User: The target is a peptidase C51 domain-containing protein from Acetobacter: MYGRSSTPRKGDVLVFRSTRRLPSGHVSVVQQVKSARLVLVEHANWEPGRVTRSAPVEDVSAANDWTRVRVWWSPIRGMGKTIYPTYGFIEP

The starting binder is a nanobody: QVQLQESGGGLVQAGGSLRLSCAASGTISQYLQMGWYRQAPGKERELVASIYGRSFINYADSVKGRFTISRDNAKNTVYLQMNSLKPEDTAVYYCAVRPKVERRVASFYLYWGQGTQVTVSS

This is the structural model for those sequences.
């Protein structure tokens, strides 16, 4: 059993793909599911050197499978425009 | 605390193989993530391979098909088998782990080893 999921639950880990924009990859931990396409996460180093809590992450994939997301970006006080590819959620 | 002990680096000719090991010890017994990152001179540290949770594996595109990550949960040890090595793989390789705790706090930080040099000569 692979452990991947396209349905978020509190405590699940969203795993971002390693890409040119995100060469180290990234993980976020779901704090709260707000809707079918919106969760609040907690993660480190999205803003370098900081832990960000209650950060919105929005699913923008056509199939609602969480493979394409936007992430809150505090400097603009809004959702970042970049769409990040992910592997979806895993149970830790 | 977590203490990481890396081994297995060295000098190898292109096309050769190396196997890296990293044992995690200390007061933390479970890890959300265990993996390997690398940093070449003048470049940012980048993910090479990580295992998340029970068996989800994330590889950098540049190493897929050549490198294999595995872990031994009983020993809290993560391994990287590196085959078909290229001069471009030359870097310091760092073991990295992210503790799993029942409360969320400690799972936010990676803990880093001191690194082991891998040099691939042409």
């Amino acid at each position: 059993m692979y452990g991947r999921s396209s349905t978020p639950r509190k405590g699940d880990v969203l795993v971002f793909r390693s890409t040119r924009r995100l060469p180290s990859g990234h993980v976020s931990v779901v704090q709260q599911v707000k809707s079918a396409r919106l969760v609040l996460v907690e993660h480190a180093n999205w803003e370098p050197g900081r832990v960000t809590r209650s950060a919105p992450v929005e699913d923008v994939s056509a199939a609602n499978d969480w493979t394409r997301v936007r992430v809150w970006w505090s400097p603009i006080r809004g959702m970042g425009k970049t769409i990040y590819p992910t592997y979806g959620f895993i149970e830790p | 605390q977590v203490q990481l002990q890396e081994s297995g680096g060295g000098l190898v000719q292109a096309g050769g193989s190396l196997r890296l090991s990293c044992a995690a010890s200390g007061t933390i017994s479970q890890y959300l993530q265990m993996g390997w990152y690398r940093q070449a001179p003048g470049k940012e540290r980048e993910l090479v391979a990580s295992i998340y949770g029970r068996s989800f594996i994330n590889y950098a595109d540049s190493v897929k098909g050549r490198f294999t990550i595995s872990r031994d949960n009983a020993k809290n040890t993560v391994y990287l088998q590196m085959n078909s090595l290229k001069p471009e793989d030359t870097a310091v390789y760092y073991c990295a782990v992210r503790p799993k705790v029942e409360r969320r706090v400690a799972s936010f930080y990676l803990y880093w080893g001191q690194g082991t040099q891998v040099t691939v000569s042409s």

Where do they meet?

Expert: The nanobody covers target strands bearing Val13, Val15, Val27, Val29, Val51, Tyr87 and Ile90, plus loops around Ser24 and Pro92. Numbering is sequential along each chain, not an antibody scheme. Every structure and outcome here is computed, not measured. Each trial mutates the incumbent, the best binder so far.

User: The first trial is Tyr52 to Trp with Lys100 to Thr. Tyr52, in CDR2, rests on target Val15, Val27 and Ile90; Lys100, in CDR3, hydrogen-bonds to target Pro92's backbone. Is this an upgrade?

Expert: No, a predicted sideways move, so the incumbent stays. Trp52 keeps those contacts and Thr100 lets go. The pose shifts, and binder Arg98 gains a hydrogen bond to target Ser24's backbone, perhaps compensating.

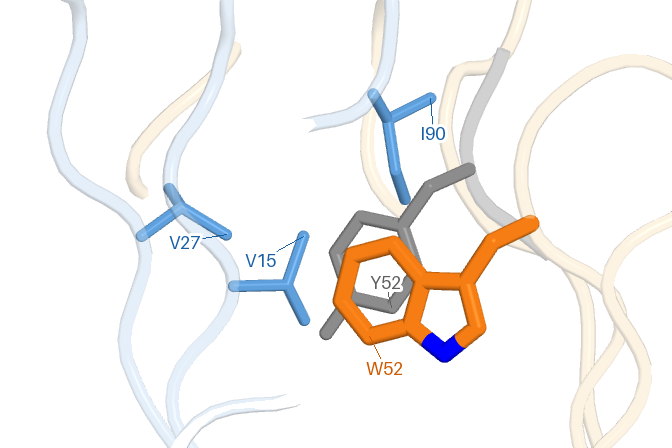
Tyr52 to Trp beside Val15, Val27 and Ile90, with old side chains gray, new ones orange and target residues blue. Throughout, dashed lines are the polar contacts of just the one model drawn; only those that persist from model to model count as bonds in the text.

User: Arg98 touches target Val27, and Tyr109 target Val51. Does Arg98 to Phe with Tyr109 to Ile sacrifice binding strength?

Expert: Yes, heavily, the predictions say. No reliable pose emerges, and either mutation could be responsible.

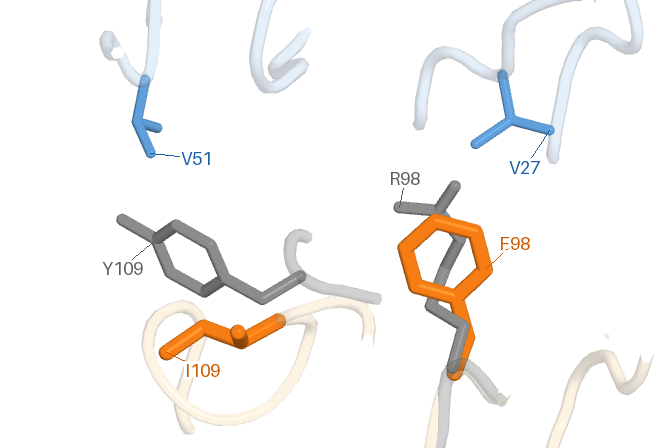
Arg98 to Phe and Tyr109 to Ile, overlaid near target Val27 and Val51.

User: Does Tyr52 to Leu with Ser107 to Arg push affinity up or down? Unlike Tyr52, Ser107 has no lasting contact.

Expert: Predicted affinity goes far down, and the placement becomes uncertain. Leucine may cover the hydrophobic patch too sparsely, though Arg107 could contribute.

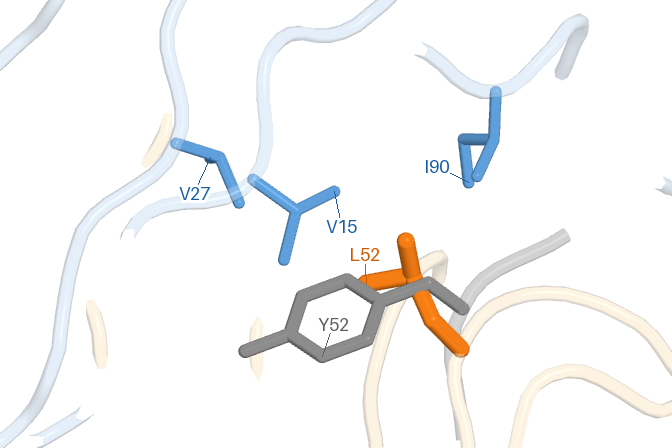
Tyr52 to Leu beside target Val15, Val27 and Ile90.

User: Ser55 grazes target Tyr2. Is Ser55 to Val with Ser107 to Asn bad news?

Expert: No, the prediction is neutral. Val55 settles against Tyr2 and Asn107 stays unengaged, while binder Lys100 loses its hydrogen bond, possibly offsetting any gain.

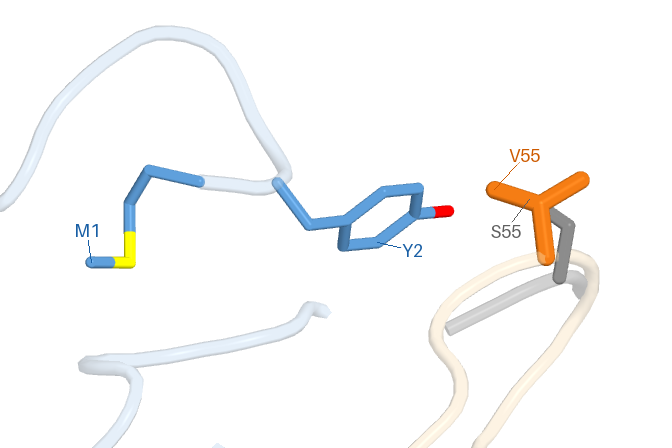
Ser55 to Val beside target Met1 and Tyr2.

User: Does Tyr52 to Val, on the hydrophobic patch, with Tyr109 to Trp, by target Val51, improve binding?

Expert: No, it is predicted to bind worse, with no dependable pose. Valine may be too short, but Trp109 clouds the attribution.

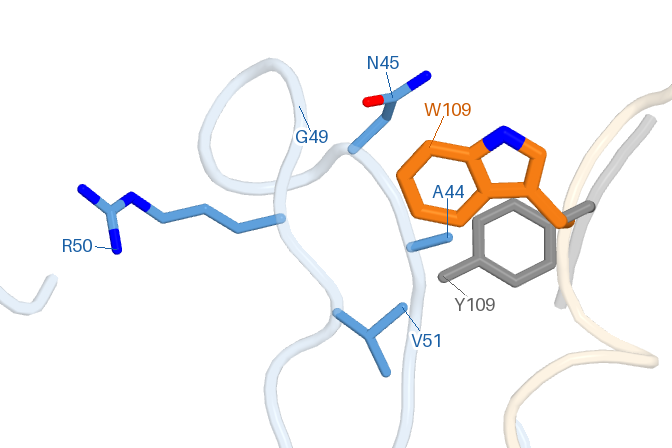
Tyr109 to Trp near target Ala44, Asn45 and Val51.

User: Following Ser55 to Arg, at that glancing contact with target Tyr2, how does the binder compare?

Expert: It is expected to bind comparably. Arg55 lies against Tyr2, as valine does, so this contact seems to matter little.

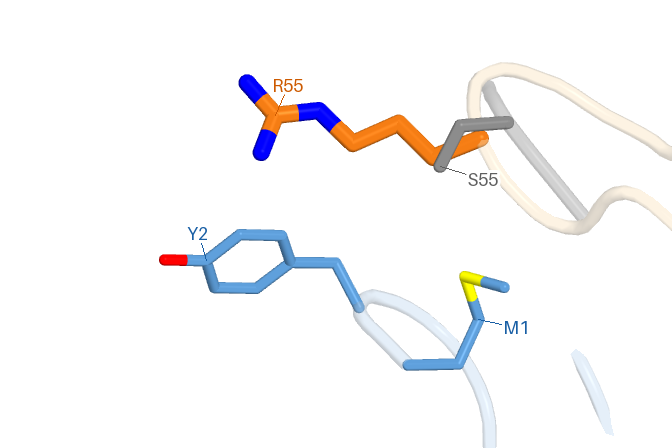
Ser55 to Arg beside target Met1 and Tyr2.

User: Phe56, near Tyr52, contacts target Arg4, Tyr87 and Ile90. Is Tyr52 to Asp with Phe56 to Val an upgrade?

Expert: No, a large predicted downgrade, without a settled pose. Removing two rings and putting a charge against hydrophobic residues probably undermines the packing.

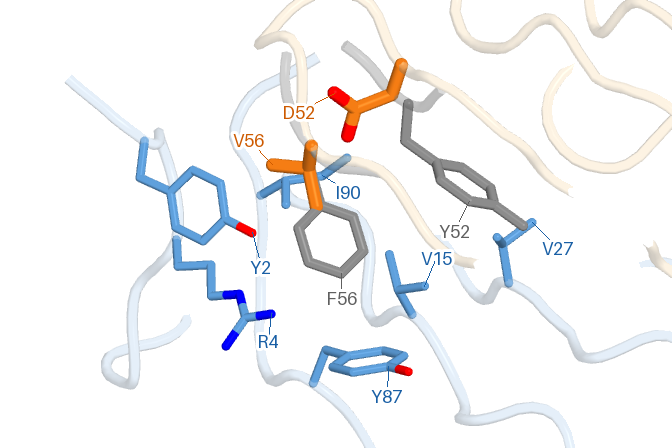
Tyr52 to Asp and Phe56 to Val, overlaid near target Val15, Tyr87 and Ile90.

User: Gly53 brushes target Ile90 and Glu91. Does Gly53 to Asp sacrifice strength?

Expert: Yes, modelled strength falls and the pose becomes doubtful. Aspartate may repel Glu91 or fit poorly beside Ile90.

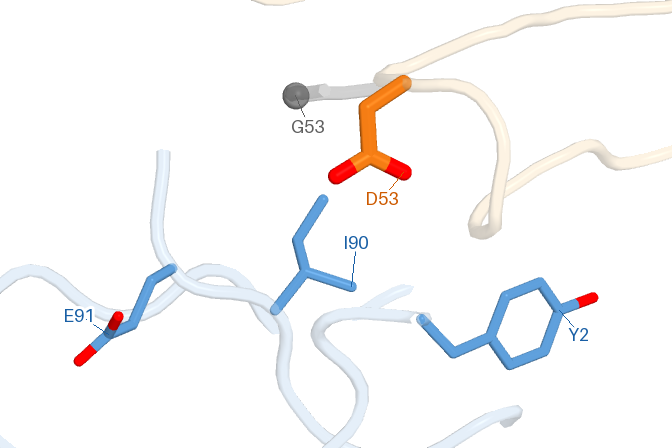
Gly53 to Asp, overlaid near target Ile90 and Glu91.

User: Asn58 touches and hydrogen-bonds to target Tyr87. Which way does Asn58 to Ile push affinity?

Expert: Up, by prediction, making this the new incumbent. Ile58 gives up the hydrogen bond but stays against Tyr87, whose ring may prefer a nonpolar neighbor. Binder Leu32 also reaches target Val27, while binder Lys100 loses its hydrogen bond.

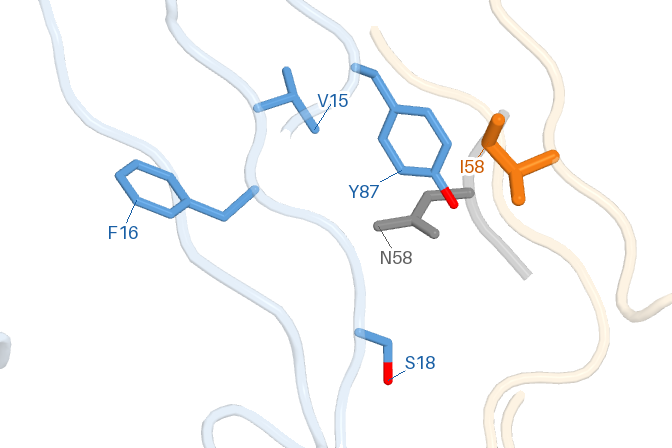
Asn58 to Ile near target Val15, Phe16, Ser18 and Tyr87.

User: Arg103, in CDR3, makes no persistent contact. Is Arg103 to Gly bad news?

Expert: No, predicted binding holds level, and the incumbent stays. Glycine makes no contact either, so the side chain looks dispensable.

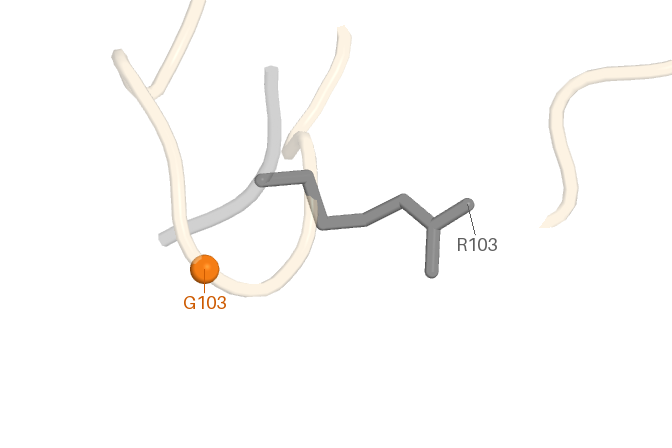
Arg103 to Gly, with no target residue close enough to draw.

User: Val105 has no stable contact, and Leu110 skims target Ser24. Does Val105 to Ile with Leu110 to Trp help?

Expert: No, computed binding is worse. Ile105 reaches target Glu42, His43, Ala44 and Val51, and Trp110 meets Ser24, while binder Phe108 trades target Glu42 for Val27. The added contacts don't explain the decline.

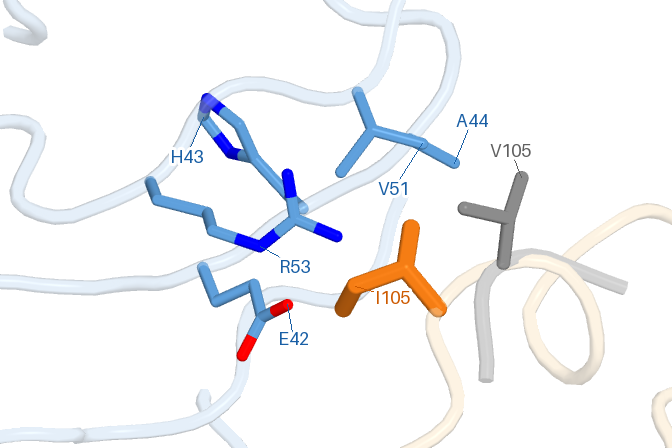
Val105 to Ile beside target Glu42, His43, Ala44 and Val51.

User: Tyr52 now lies on target Val15 and Ile90. Following Tyr52 to Gly, how does the binder compare?

Expert: It is predicted to bind far worse, with no trustworthy pose. This mutation comes alone, giving the clearest evidence that the side chain anchors the binder.

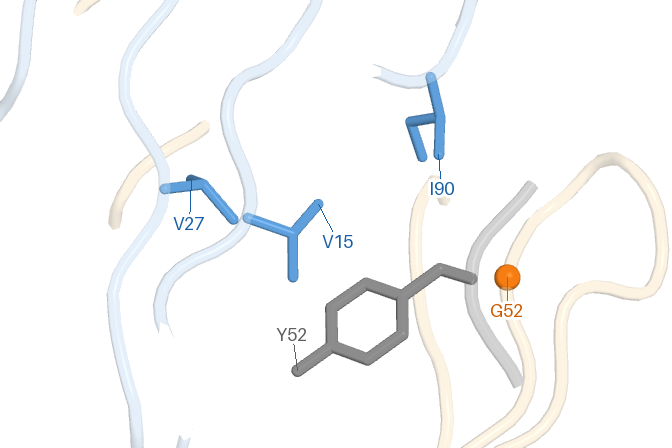
Tyr52 to Gly, overlaid near target Val15, Val27 and Ile90.

User: Val101 touches target Val29, and Tyr109 now touches target Ala44 and Asn45. Is Val101 to Ala with Tyr109 to Gln an upgrade?

Expert: No, the predicted move is sideways. Both positions disengage, and binder Phe108 leaves target Glu42, His43 and Ala44 for Val27. Binder Leu32 gains target Ile90, so repacking may compensate.

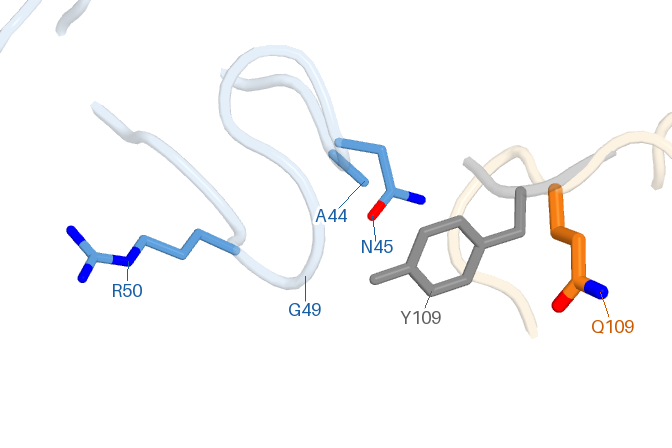
Tyr109 to Gln near target Ala44, Asn45, Gly49 and Arg50.

User: Arg98 sits on target Val27, and Lys100 on target Pro92. Does Arg98 to Trp with Lys100 to Leu sacrifice strength?

Expert: Yes, the computed loss is large. Trp98 keeps Val27, but Leu100 hardly reaches Pro92. The pose moves, parting binder Leu32 from Val27 and binder Phe108 from target His43. Both trials with a ring at 98 fare badly, suggesting crowding, though neither isolates it.

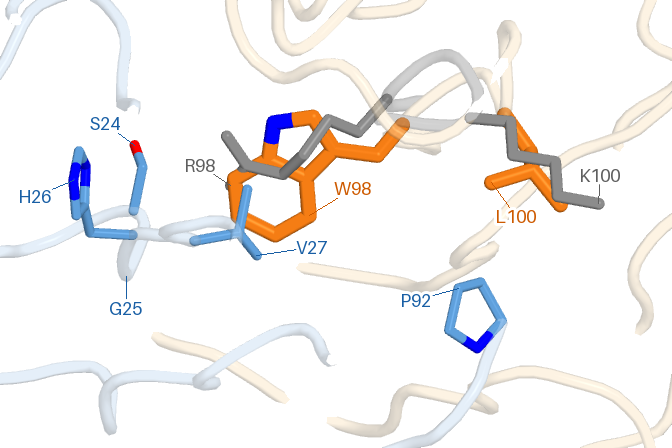
Arg98 to Trp and Lys100 to Leu near target Val27 and Pro92.

User: Leu32, in CDR1, touches target Val13 and Val27; Ser107 remains free. Does Leu32 to Phe with Ser107 to Leu push affinity up or down?

Expert: Sharply up in the predictions, and both mutations join the incumbent. Phe32 spans target Val13, Val15, Ile90 and Pro92, while Leu107 finds no steady partner. The broader ring plausibly fills this hydrophobic surface better, though its contribution isn't isolated.

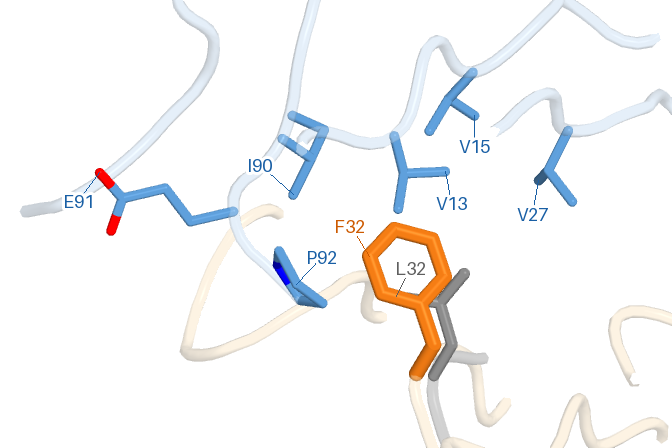
Leu32 to Phe among target Val13, Val15, Ile90 and Pro92.

User: Is Gly53 to Ser, at the edge of target Ile90 and Glu91, bad news?

Expert: No, neutral news from the predictions. Ser53 meets target Pro92, and binder Arg54 meets Glu91. A small uncharged residue apparently fits where aspartate doesn't.

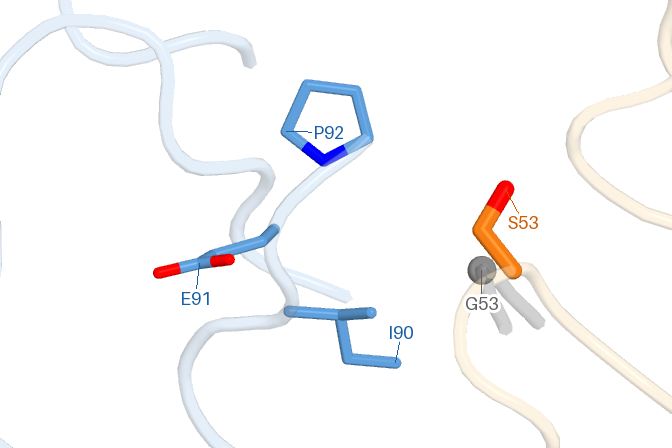
Gly53 to Ser beside target Ile90, Glu91 and Pro92.

User: Phe32 holds its patch, and Tyr52 now touches target Val15. Does Phe32 to Ile with Tyr52 to Phe improve binding?

Expert: No, predicted binding drops. Ile32 loses Val15, while Phe52 keeps it and adds target Val27. Losing either the ring at 32 or the hydroxyl at 52 could be the cause.

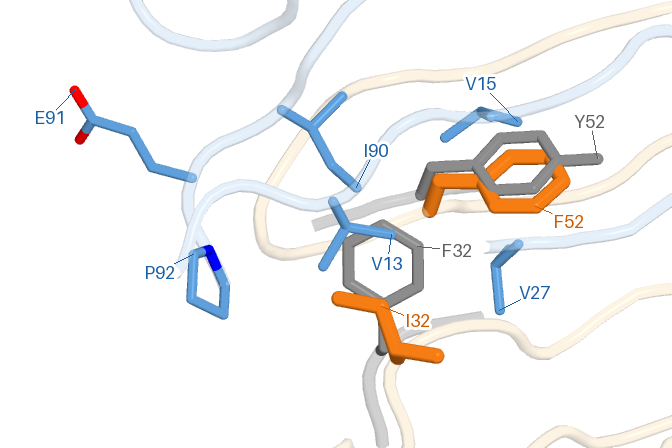
Phe32 to Ile and Tyr52 to Phe near target Val13, Val15 and Val27.

User: Phe56 contacts target Arg4, Tyr87 and Ile90, and Leu110 skims target Ser24. Following Phe56 to Leu with Leu110 to Lys, how does binding compare?

Expert: It is modelled as weaker. Leu56 loses Arg4, though Lys110 gains a hydrogen bond to Ser24's backbone. The ring's reach may matter, but both trials changing 110 also decline.

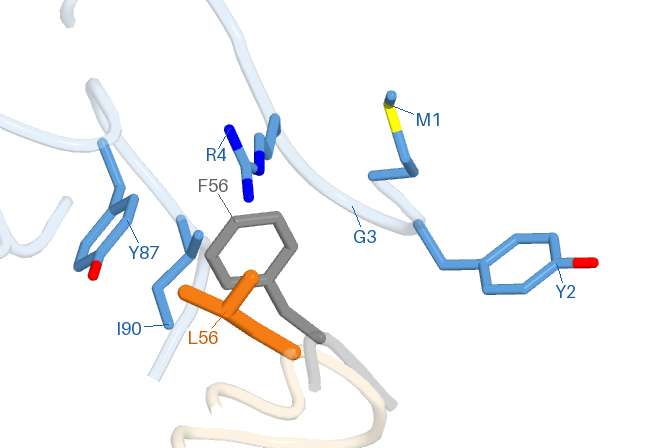
Phe56 to Leu near target Arg4, Tyr87 and Ile90.

User: Arg103 is unengaged, and Ala106 lightly touches target Glu42, Ala44 and Val51. Is Arg103 to Gly with Ala106 to Leu an upgrade?

Expert: Yes, a predicted upgrade, and both are kept. Neither new residue holds the target, so the gain may come from reshaping CDR3. Binder Val105 gains target Pro92, Leu107 gains target Glu42, and Phe108 makes a backbone hydrogen bond to target Asn45, while contacts with target Val29 and Ala44 are lost by Phe108 and Tyr109 respectively. Gly103 alone is neutral in an earlier incumbent, which points to Leu106 or the combination.

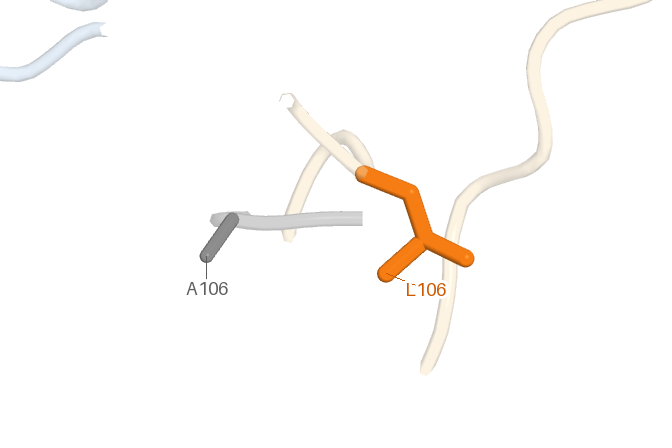
Ala106 to Leu, with the old binder overlaid on the new pose and no target residue close enough to draw.

User: Which design is best overall?

Expert: The one carrying Phe32, Ile58, Gly103, Leu106 and Leu107, predicted to bind far better than the start, with a confidently modelled interface: QVQLQESGGGLVQAGGSLRLSCAASGTISQYFQMGWYRQAPGKERELVASIYGRSFIIYADSVKGRFTISRDNAKNTVYLQMNSLKPEDTAVYYCAVRPKVEGRVLLFYLYWGQGTQVTVSS

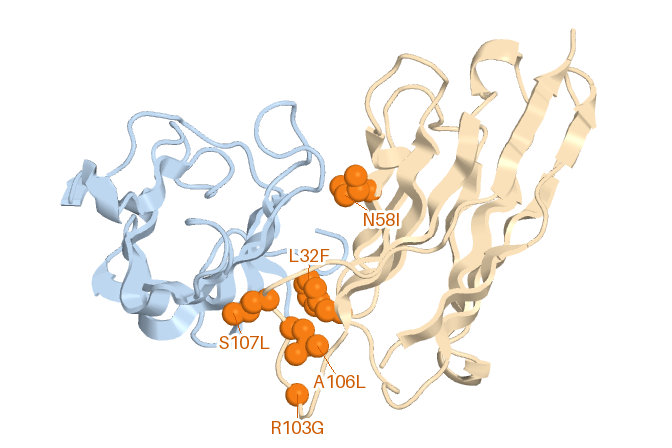
The final complex, with the target pale blue, the binder pale orange and changed side chains as orange spheres.

User: What does this target want from a binder?

Expert: The predictions favor aromatic cover of its hydrophobic strands: binder Phe32 over target Val13, Val15, Ile90 and Pro92, Tyr52 over Val15 and Ile90, and Phe56 against Arg4, Tyr87 and Ile90. At binder position 58, they prefer nonpolar isoleucine against target Tyr87.

In CDR3, the favored design keeps Arg98 on target Val27 and Lys100 hydrogen-bonded to target Pro92, with Leu107 and Phe108 along the target stretch from Glu42 to Val51. Binder positions 55 and 103 appear tolerant.

The predictions argue against small residues at binder position 52 and aspartate at 53. On evidence from paired mutations only, they also discourage shrinking 32 or 56 and placing rings at 98.